Side-chain changes in a nanobody against an allophanate hydrolase C-terminal domain-containing protein

This site on an allophanate hydrolase C-terminal domain-containing protein presents nonpolar side chains alongside charged residues and exposed loop backbone. A binder must cover the nonpolar surface while leaving the polar groups either solvated or paired. All structures and binding effects described here are computed predictions, and none is measured.

Target sequence: MSHDTVLMFVNGQAMSGGPLNDALASARFVGPVRTAPGYRFFSFGDVFPGLAPVRDGGWSVPGEVYEVTYAELRDKLLPREPAELELSVIELEDGRGALSMVCRSYPGSGGQAREITAPGGWREHLGEPAGSR

Starting nanobody sequence: QVQLVESGGGLVQAGGSLRLSCAASGRTSSVIIYAWFRQAPGKEREFVAAVIYGGITRYADSVKGRFTISRDNAKNTVFLQMNSLKPEDTAVYYCAATKKATLDLSAETFDYWGQGTQVTVSS

Computed backbone of the complex, before any changes:
Amino acid sequence: MSHDTVLMFVNGQAMSGGPLNDALASARFVGPVRTAPGYRFFSFGDVFPGLAPVRDGGWSVPGEVYEVTYAELRDKLLPREPAELELSVIELEDGRGALSMVCRSYPGSGGQAREITAPGGWREHLGEPAGSR
Amino acid sequence: QVQLVESGGGLVQAGGSLRLSCAASGRTSSVIIYAWFRQAPGKEREFVAAVIYGGITRYADSVKGRFTISRDNAKNTVFLQMNSLKPEDTAVYYCAATKKATLDLSAETFDYWGQGTQVTVSS
């Protein structure tokens, strides 16, 4: 149990520097990574984003991977995640599988979510200042 | 563990202005939403305004255009500027916070609450 870890991909509020990242304080940071090119990415009121797997028209969404225990997921991260998302399995660009929060249902046009097209993902979408590094 | 302390309540004439403050302390870096709620005698606590991580704001329809929520990021203080006050704004105002990433601004979302500050608007 204490030795069991899984890969968790995060690409919103739980990324390093984000307000949910403290839920991952005990997890090993594996590194920055992108999804396989089969996902679209949506903003819910600019409060949180969500991945949506698609058959066509997807792209490789940037994020970060952590090694987390099931206890950390259950007790620290998942209780703070929004109802619009659900825990699922995704594919990373390098072929690894990982757990991630994905949209519970595909966001439709005119709904509560807007597509994120920024190549830098959530951070760029929120308008981190251009030229700030 | 987040502690919230409101101040700035008082008696004000209709049409006047008042500025409420909420000082946050403790593990505030993980807070995603700060909000103001209010409760008039005999009524349920109702949402007034929220400021969300990244600067997004939300308002109840009854206060939109009259109230402004803001946050001083450096001082962990949240403000509610209340203009054009009406007698129906009379209530105890509560500061609240949550660490949840959510669109749900109901009172049940919020884990941390201040003690409240009384605002009384006389006609």

Numbering is sequential along each chain, with no antibody scheme applied. In the starting model, binder Ile32 (CDR1) and Tyr53 (CDR2) rest on target Pro19, while binder Ile52, Ile56 and Arg58 (CDR2) meet target Val47, Asp46 and Gly45, respectively. Binder Ser30 (CDR1), Lys99 and Ala101 (CDR3) form backbone hydrogen bonds with target Arg80, and binder Leu103 (CDR3) lies against target Phe44, Val47 and Phe48. Each variant is made from, and compared with, the current lead, initially this design.

The R58S/L103W variant is predicted to bind much more weakly. Beforehand, binder Arg58 donates a hydrogen bond to the backbone of target Gly45, and binder Leu103 covers the nonpolar patch. The variant cannot be placed reliably on the target, so its contacts are unknown. Serine may be too short and tryptophan too bulky, but their effects cannot be separated.

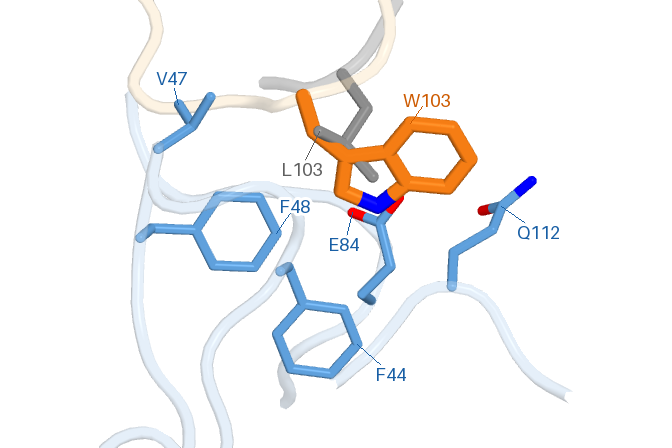
L103W is shown with target Phe44, Val47 and Phe48, with the old side chain gray, the new one orange and target residues blue. Only one of the repeated predictions is pictured each time, with dashes for its possible hydrogen bonds; a bond that most other predictions lack is treated as absent in the text.

With Y53W and A107P, the modelled interface improves, and this variant becomes the current lead. Binder Trp53 rests on target Pro19, as tyrosine does, while CDR3 position 107 has no persistent target contact before or after. A larger ring could cover the target proline better, and binder Pro107 could stiffen its loop, but neither mutation can be credited alone.

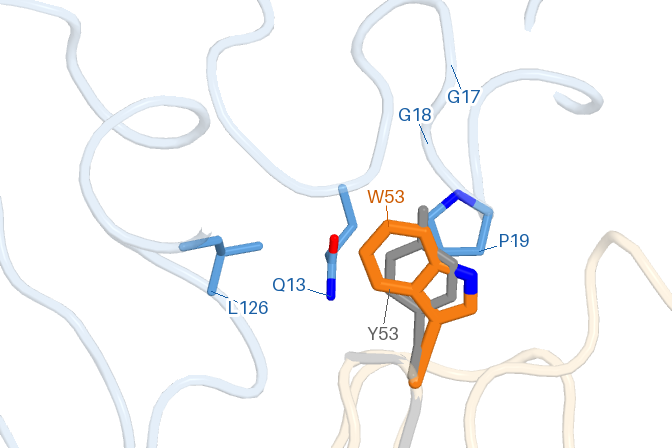
Y53W is shown near target Gly17, Gly18 and Pro19.

W53M is predicted to destabilize the complex greatly. Methionine still touches target Pro19, so the contact partner does not explain the loss. Aromatic faces often stack well against proline rings, and a flexible thioether chain is plausibly a poor substitute.

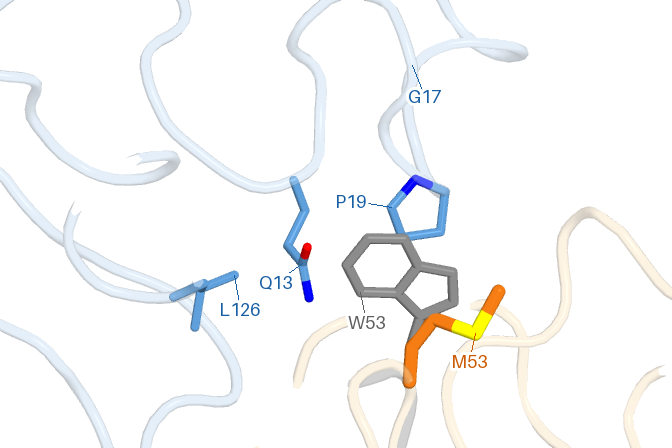
W53M appears with target Gln13, Gly17, Pro19 and Leu126.

Predicted affinity is lower with S29M. Both serine and methionine at this CDR1 position only graze target Pro19. The longer side chain finds no new partner, and the contacts leave the decline unexplained.

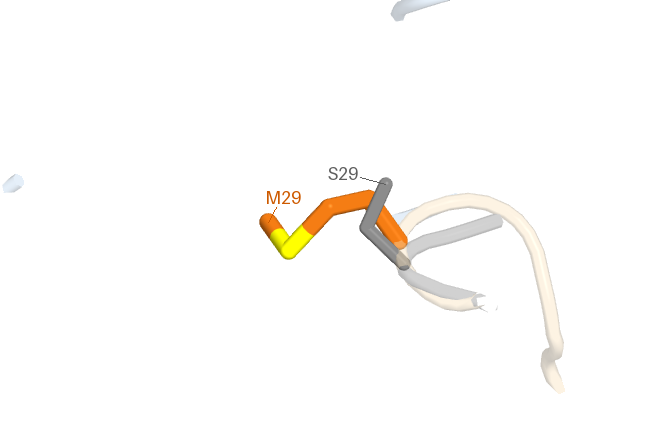
S29M is shown with no target residue close enough to draw.

K99T leaves predicted affinity essentially unchanged and is not carried forward. The hydrogen bond from position 99 to target Arg80 persists, as is reasonable for a bond made by the binder's main chain. Elsewhere, binder Ser30 gains a hydrogen bond to target Asp22, and binder Ala101 meets target Pro82, without evident net benefit.

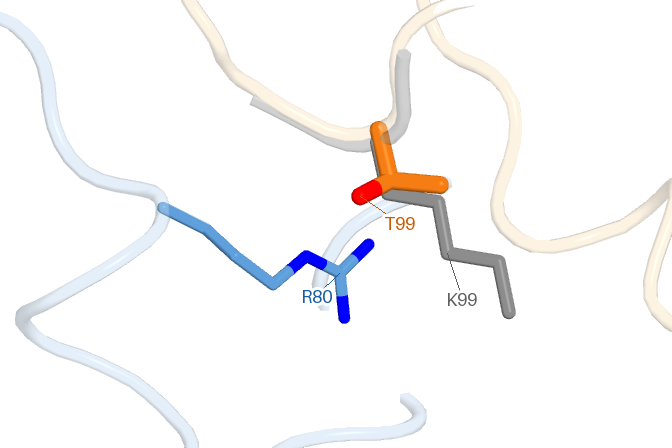
K99T is shown beside target Arg80.

When S29T is paired with L103R, the modelled interface deteriorates. Binder Thr29 loses the glancing contact with target Pro19. Binder Arg103 stays on target Phe44, Val47 and Phe48, forms a salt bridge with Glu84, and replaces leucine's packing on Gln112 with a hydrogen bond to its backbone. Binder Ala101, however, leaves target Phe48. Bringing a charge onto nonpolar surface may cost more than the new bonds repay, although S29T could also contribute.

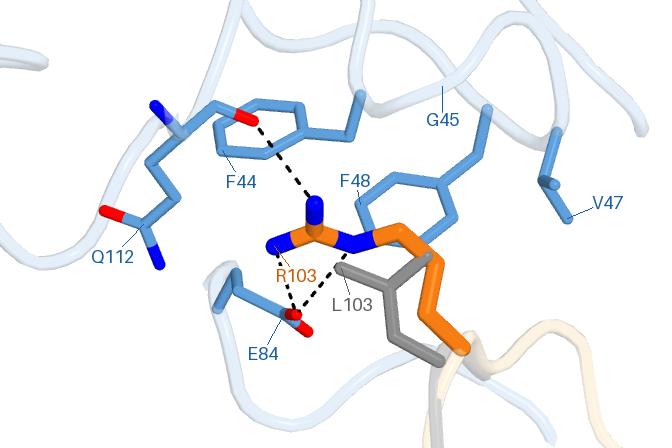
L103R is shown among target Phe44, Val47, Phe48, Glu84 and Gln112.

The I52V variant is predicted to bind more tightly and becomes the current lead. Valine keeps the branched, nonpolar character of isoleucine with one less carbon, and both lie against target Val47. The smaller residue may let CDR2 settle more comfortably, though the unchanged contact does not establish this.

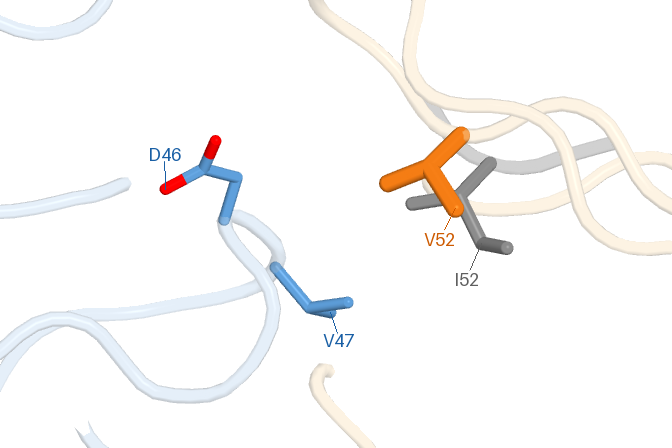
I52V appears next to target Asp46 and Val47.

With L103F, predicted affinity is much lower. Leucine touches target Phe44, Val47 and Phe48, whereas phenylalanine touches Phe44, Gly45 and Gln112. This shift suggests that the rigid ring cannot sit where the branched aliphatic chain does, so hydrophobicity alone appears insufficient here.

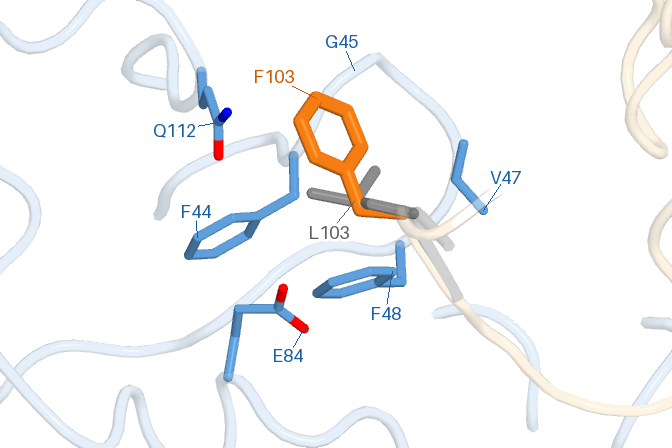
L103F is shown with target Phe44, Gly45, Val47, Phe48 and Gln112.

S30R makes the modelled interface deteriorate sharply. Arginine retains serine's backbone hydrogen bond to target Arg80 and adds packing and a salt bridge with target Asp22. Binder Ile32 also reaches target Leu20, but binder Arg58 loses its hydrogen bond to the target Gly45 backbone. Accommodating a long side chain in CDR1 may shift the nanobody, buying a local charge pair at the expense of the fit elsewhere.

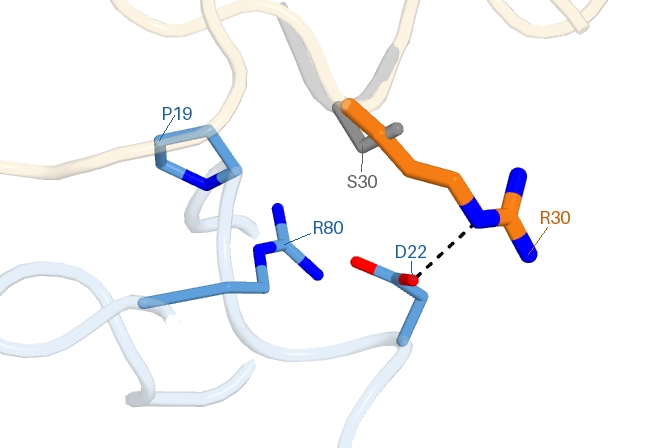
S30R is shown near target Pro19, Asp22 and Arg80.

K99I is predicted to stabilize the complex and joins the current lead. Isoleucine keeps the backbone hydrogen bond to target Arg80 and packs against that residue, which lysine does not do in the preceding lead. Binder Arg27 gains a salt bridge with target Asp22, while also approaching the like charge of target Arg80, and binder Ser30 gains a hydrogen bond to Asp22. That last bond also appears with the neutral K99T, so the added packing or the salt bridge is a likelier source of the gain.

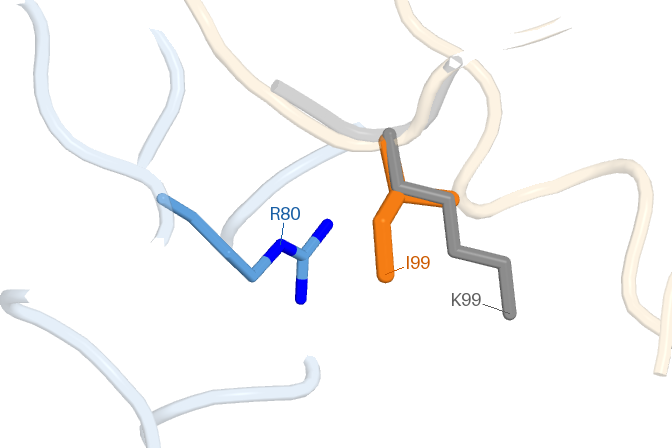
K99I appears alongside target Arg80.

The I32H variant is predicted to bind about as tightly as the current lead, which keeps Ile32. Isoleucine contacts target Pro19, whereas histidine also reaches target Gln13, Leu20 and Val47, with hydrogen bonds to Gln13 and the Val47 backbone. The cost of removing water from the polar ring may cancel these additions.

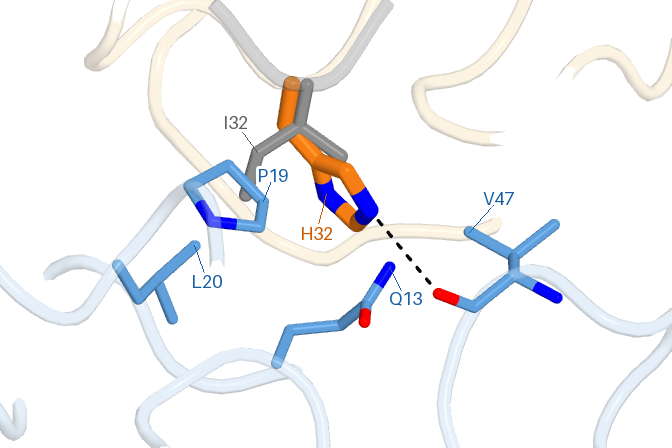
I32H is shown with target Gln13, Pro19, Leu20 and Val47.

For G54F, predicted affinity is far lower. Binder Gly54 in CDR2 has no lasting contact with the target, while phenylalanine reaches target Leu126 and Glu128. The new packing does not account for a loss. Glycine allows backbone angles that other residues disfavor, so replacing it may distort the loop carrying binder Trp53.

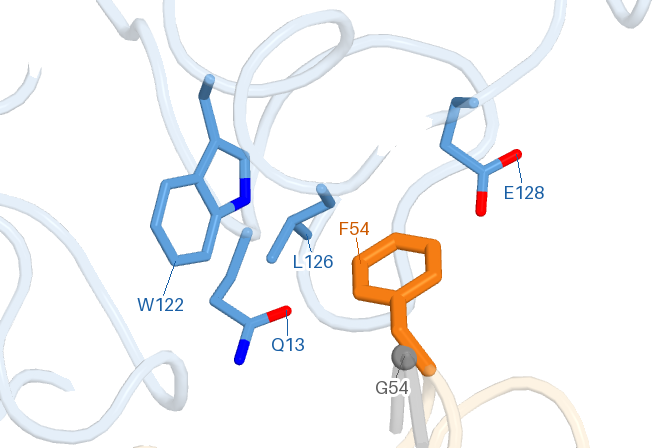
G54F is shown near target Gln13, Trp122, Leu126 and Glu128.

Together, W53Y and L103I are predicted to destabilize the complex. Binder Tyr53 keeps target Pro19 and forms a hydrogen bond to the Gly17 backbone, but lacks tryptophan's packing on Gly18. Binder Ile103 retains target Phe44, Val47, Phe48 and Glu84 but loses Gln112. Each mutation gives up some coverage, and either or both could be responsible.

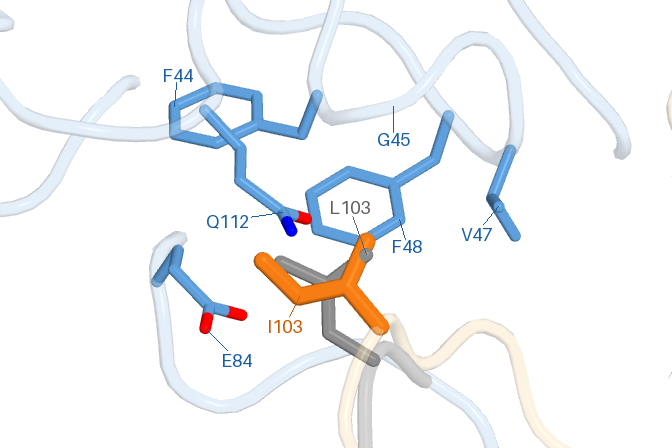
L103I appears among target Phe44, Val47, Phe48, Glu84 and Gln112.

With L103N, the nanobody is predicted to bind more weakly. Asparagine forms a hydrogen bond to the backbone of target Phe44 and still touches Val47, but leucine's packing on Phe44, Phe48, Glu84 and Gln112 disappears. A small polar amide apparently cannot make up for that broad coverage.

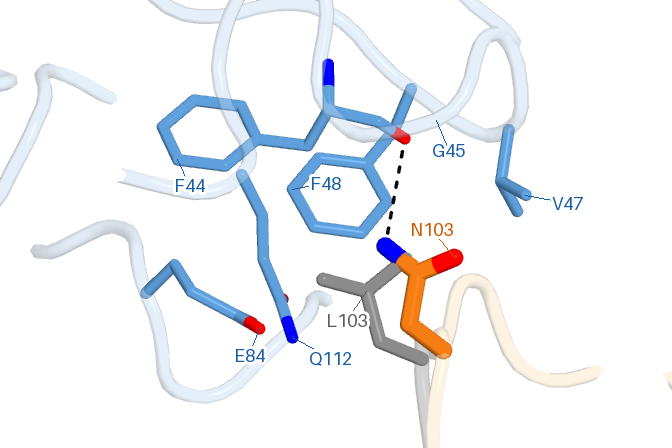
L103N is shown with target Phe44, Val47, Phe48, Glu84 and Gln112.

The modelled interface deteriorates greatly with S30T and V31M.

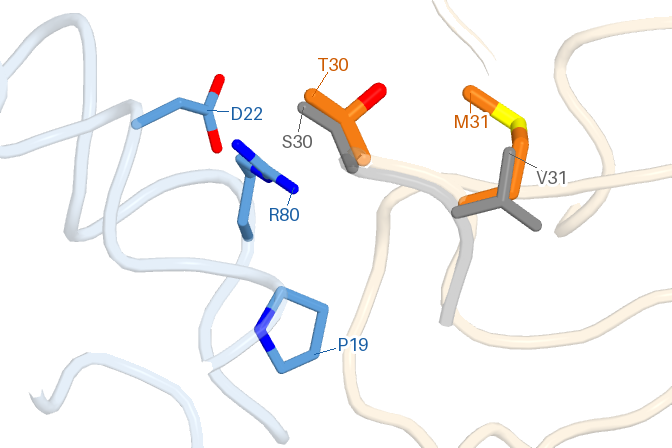
S30T and V31M are shown near target Pro19, Asp22 and Arg80.

I99W combined with K100W gives much lower predicted affinity. Both CDR3 positions keep their contacts with target Arg80, and binder Trp100 adds a hydrogen bond to the backbone of target Glu81. Binder Ile32 gains target Leu20, and binder Arg27 moves away from the like charge of target Arg80. These seemingly helpful changes do not explain the result, although adjacent bulky rings might strain the loop.

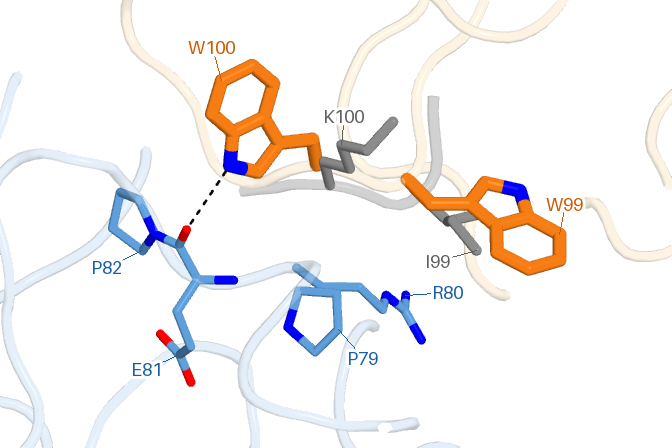
I99W and K100W appear with target Pro79, Arg80, Glu81 and Pro82.

I32V has no appreciable effect on predicted affinity and is not retained. Valine rests on target Pro19 as isoleucine does, while binder Ala101 loses contact with target Pro82. Taken with I32H, this suggests that position 32 tolerates some variation in size and polarity.

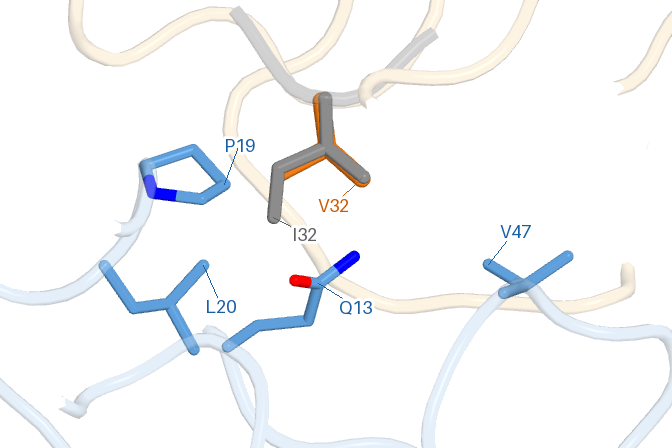
I32V is shown with target Gln13, Pro19, Leu20 and Val47.

The best design overall carries I52V, Y53W, K99I and A107P. It is predicted to bind much more tightly than the starting nanobody, and its interface is modelled with confidence.

Final nanobody sequence: QVQLVESGGGLVQAGGSLRLSCAASGRTSSVIIYAWFRQAPGKEREFVAAVVWGGITRYADSVKGRFTISRDNAKNTVFLQMNSLKPEDTAVYYCAATIKATLDLSPETFDYWGQGTQVTVSS

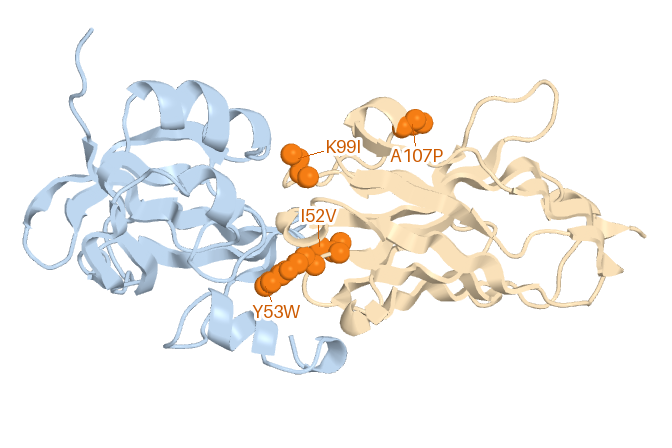
The final complex is shown with the target pale blue, the binder pale orange and side chains that differ from the start as orange spheres.

Against this target, the predictions favor closely fitted nonpolar side chains around backbone hydrogen bonds to target Arg80 from binder positions 30, 99 and 101. On the binder, they favor leucine at 103 over target Phe44, Val47 and Phe48, tryptophan at 53 over target Gly18 and Pro19, valine at 52 against target Val47, and isoleucine at 99 along target Arg80. Polar support comes from binder Arg27 and Ser30 at target Asp22 and from binder Arg58 at target Gly45, while position 32 is more permissive. Keeping serine at 30 appears prudent: in the S30T/V31M variant, threonine still bonds to target Arg80 but trades the Asp22 hydrogen bond for packing, binder Ala101 leaves target Pro82, and position 31 only grazes target Pro19 before and after, though neither mutation is isolated. The predictions disfavor an aromatic or polar replacement at 103, methionine at 29 or 53, bulky residues at 30 or 54, and paired tryptophans at 99 and 100. They also favor preserving the existing fit over adding a salt bridge or hydrogen bond that disturbs it.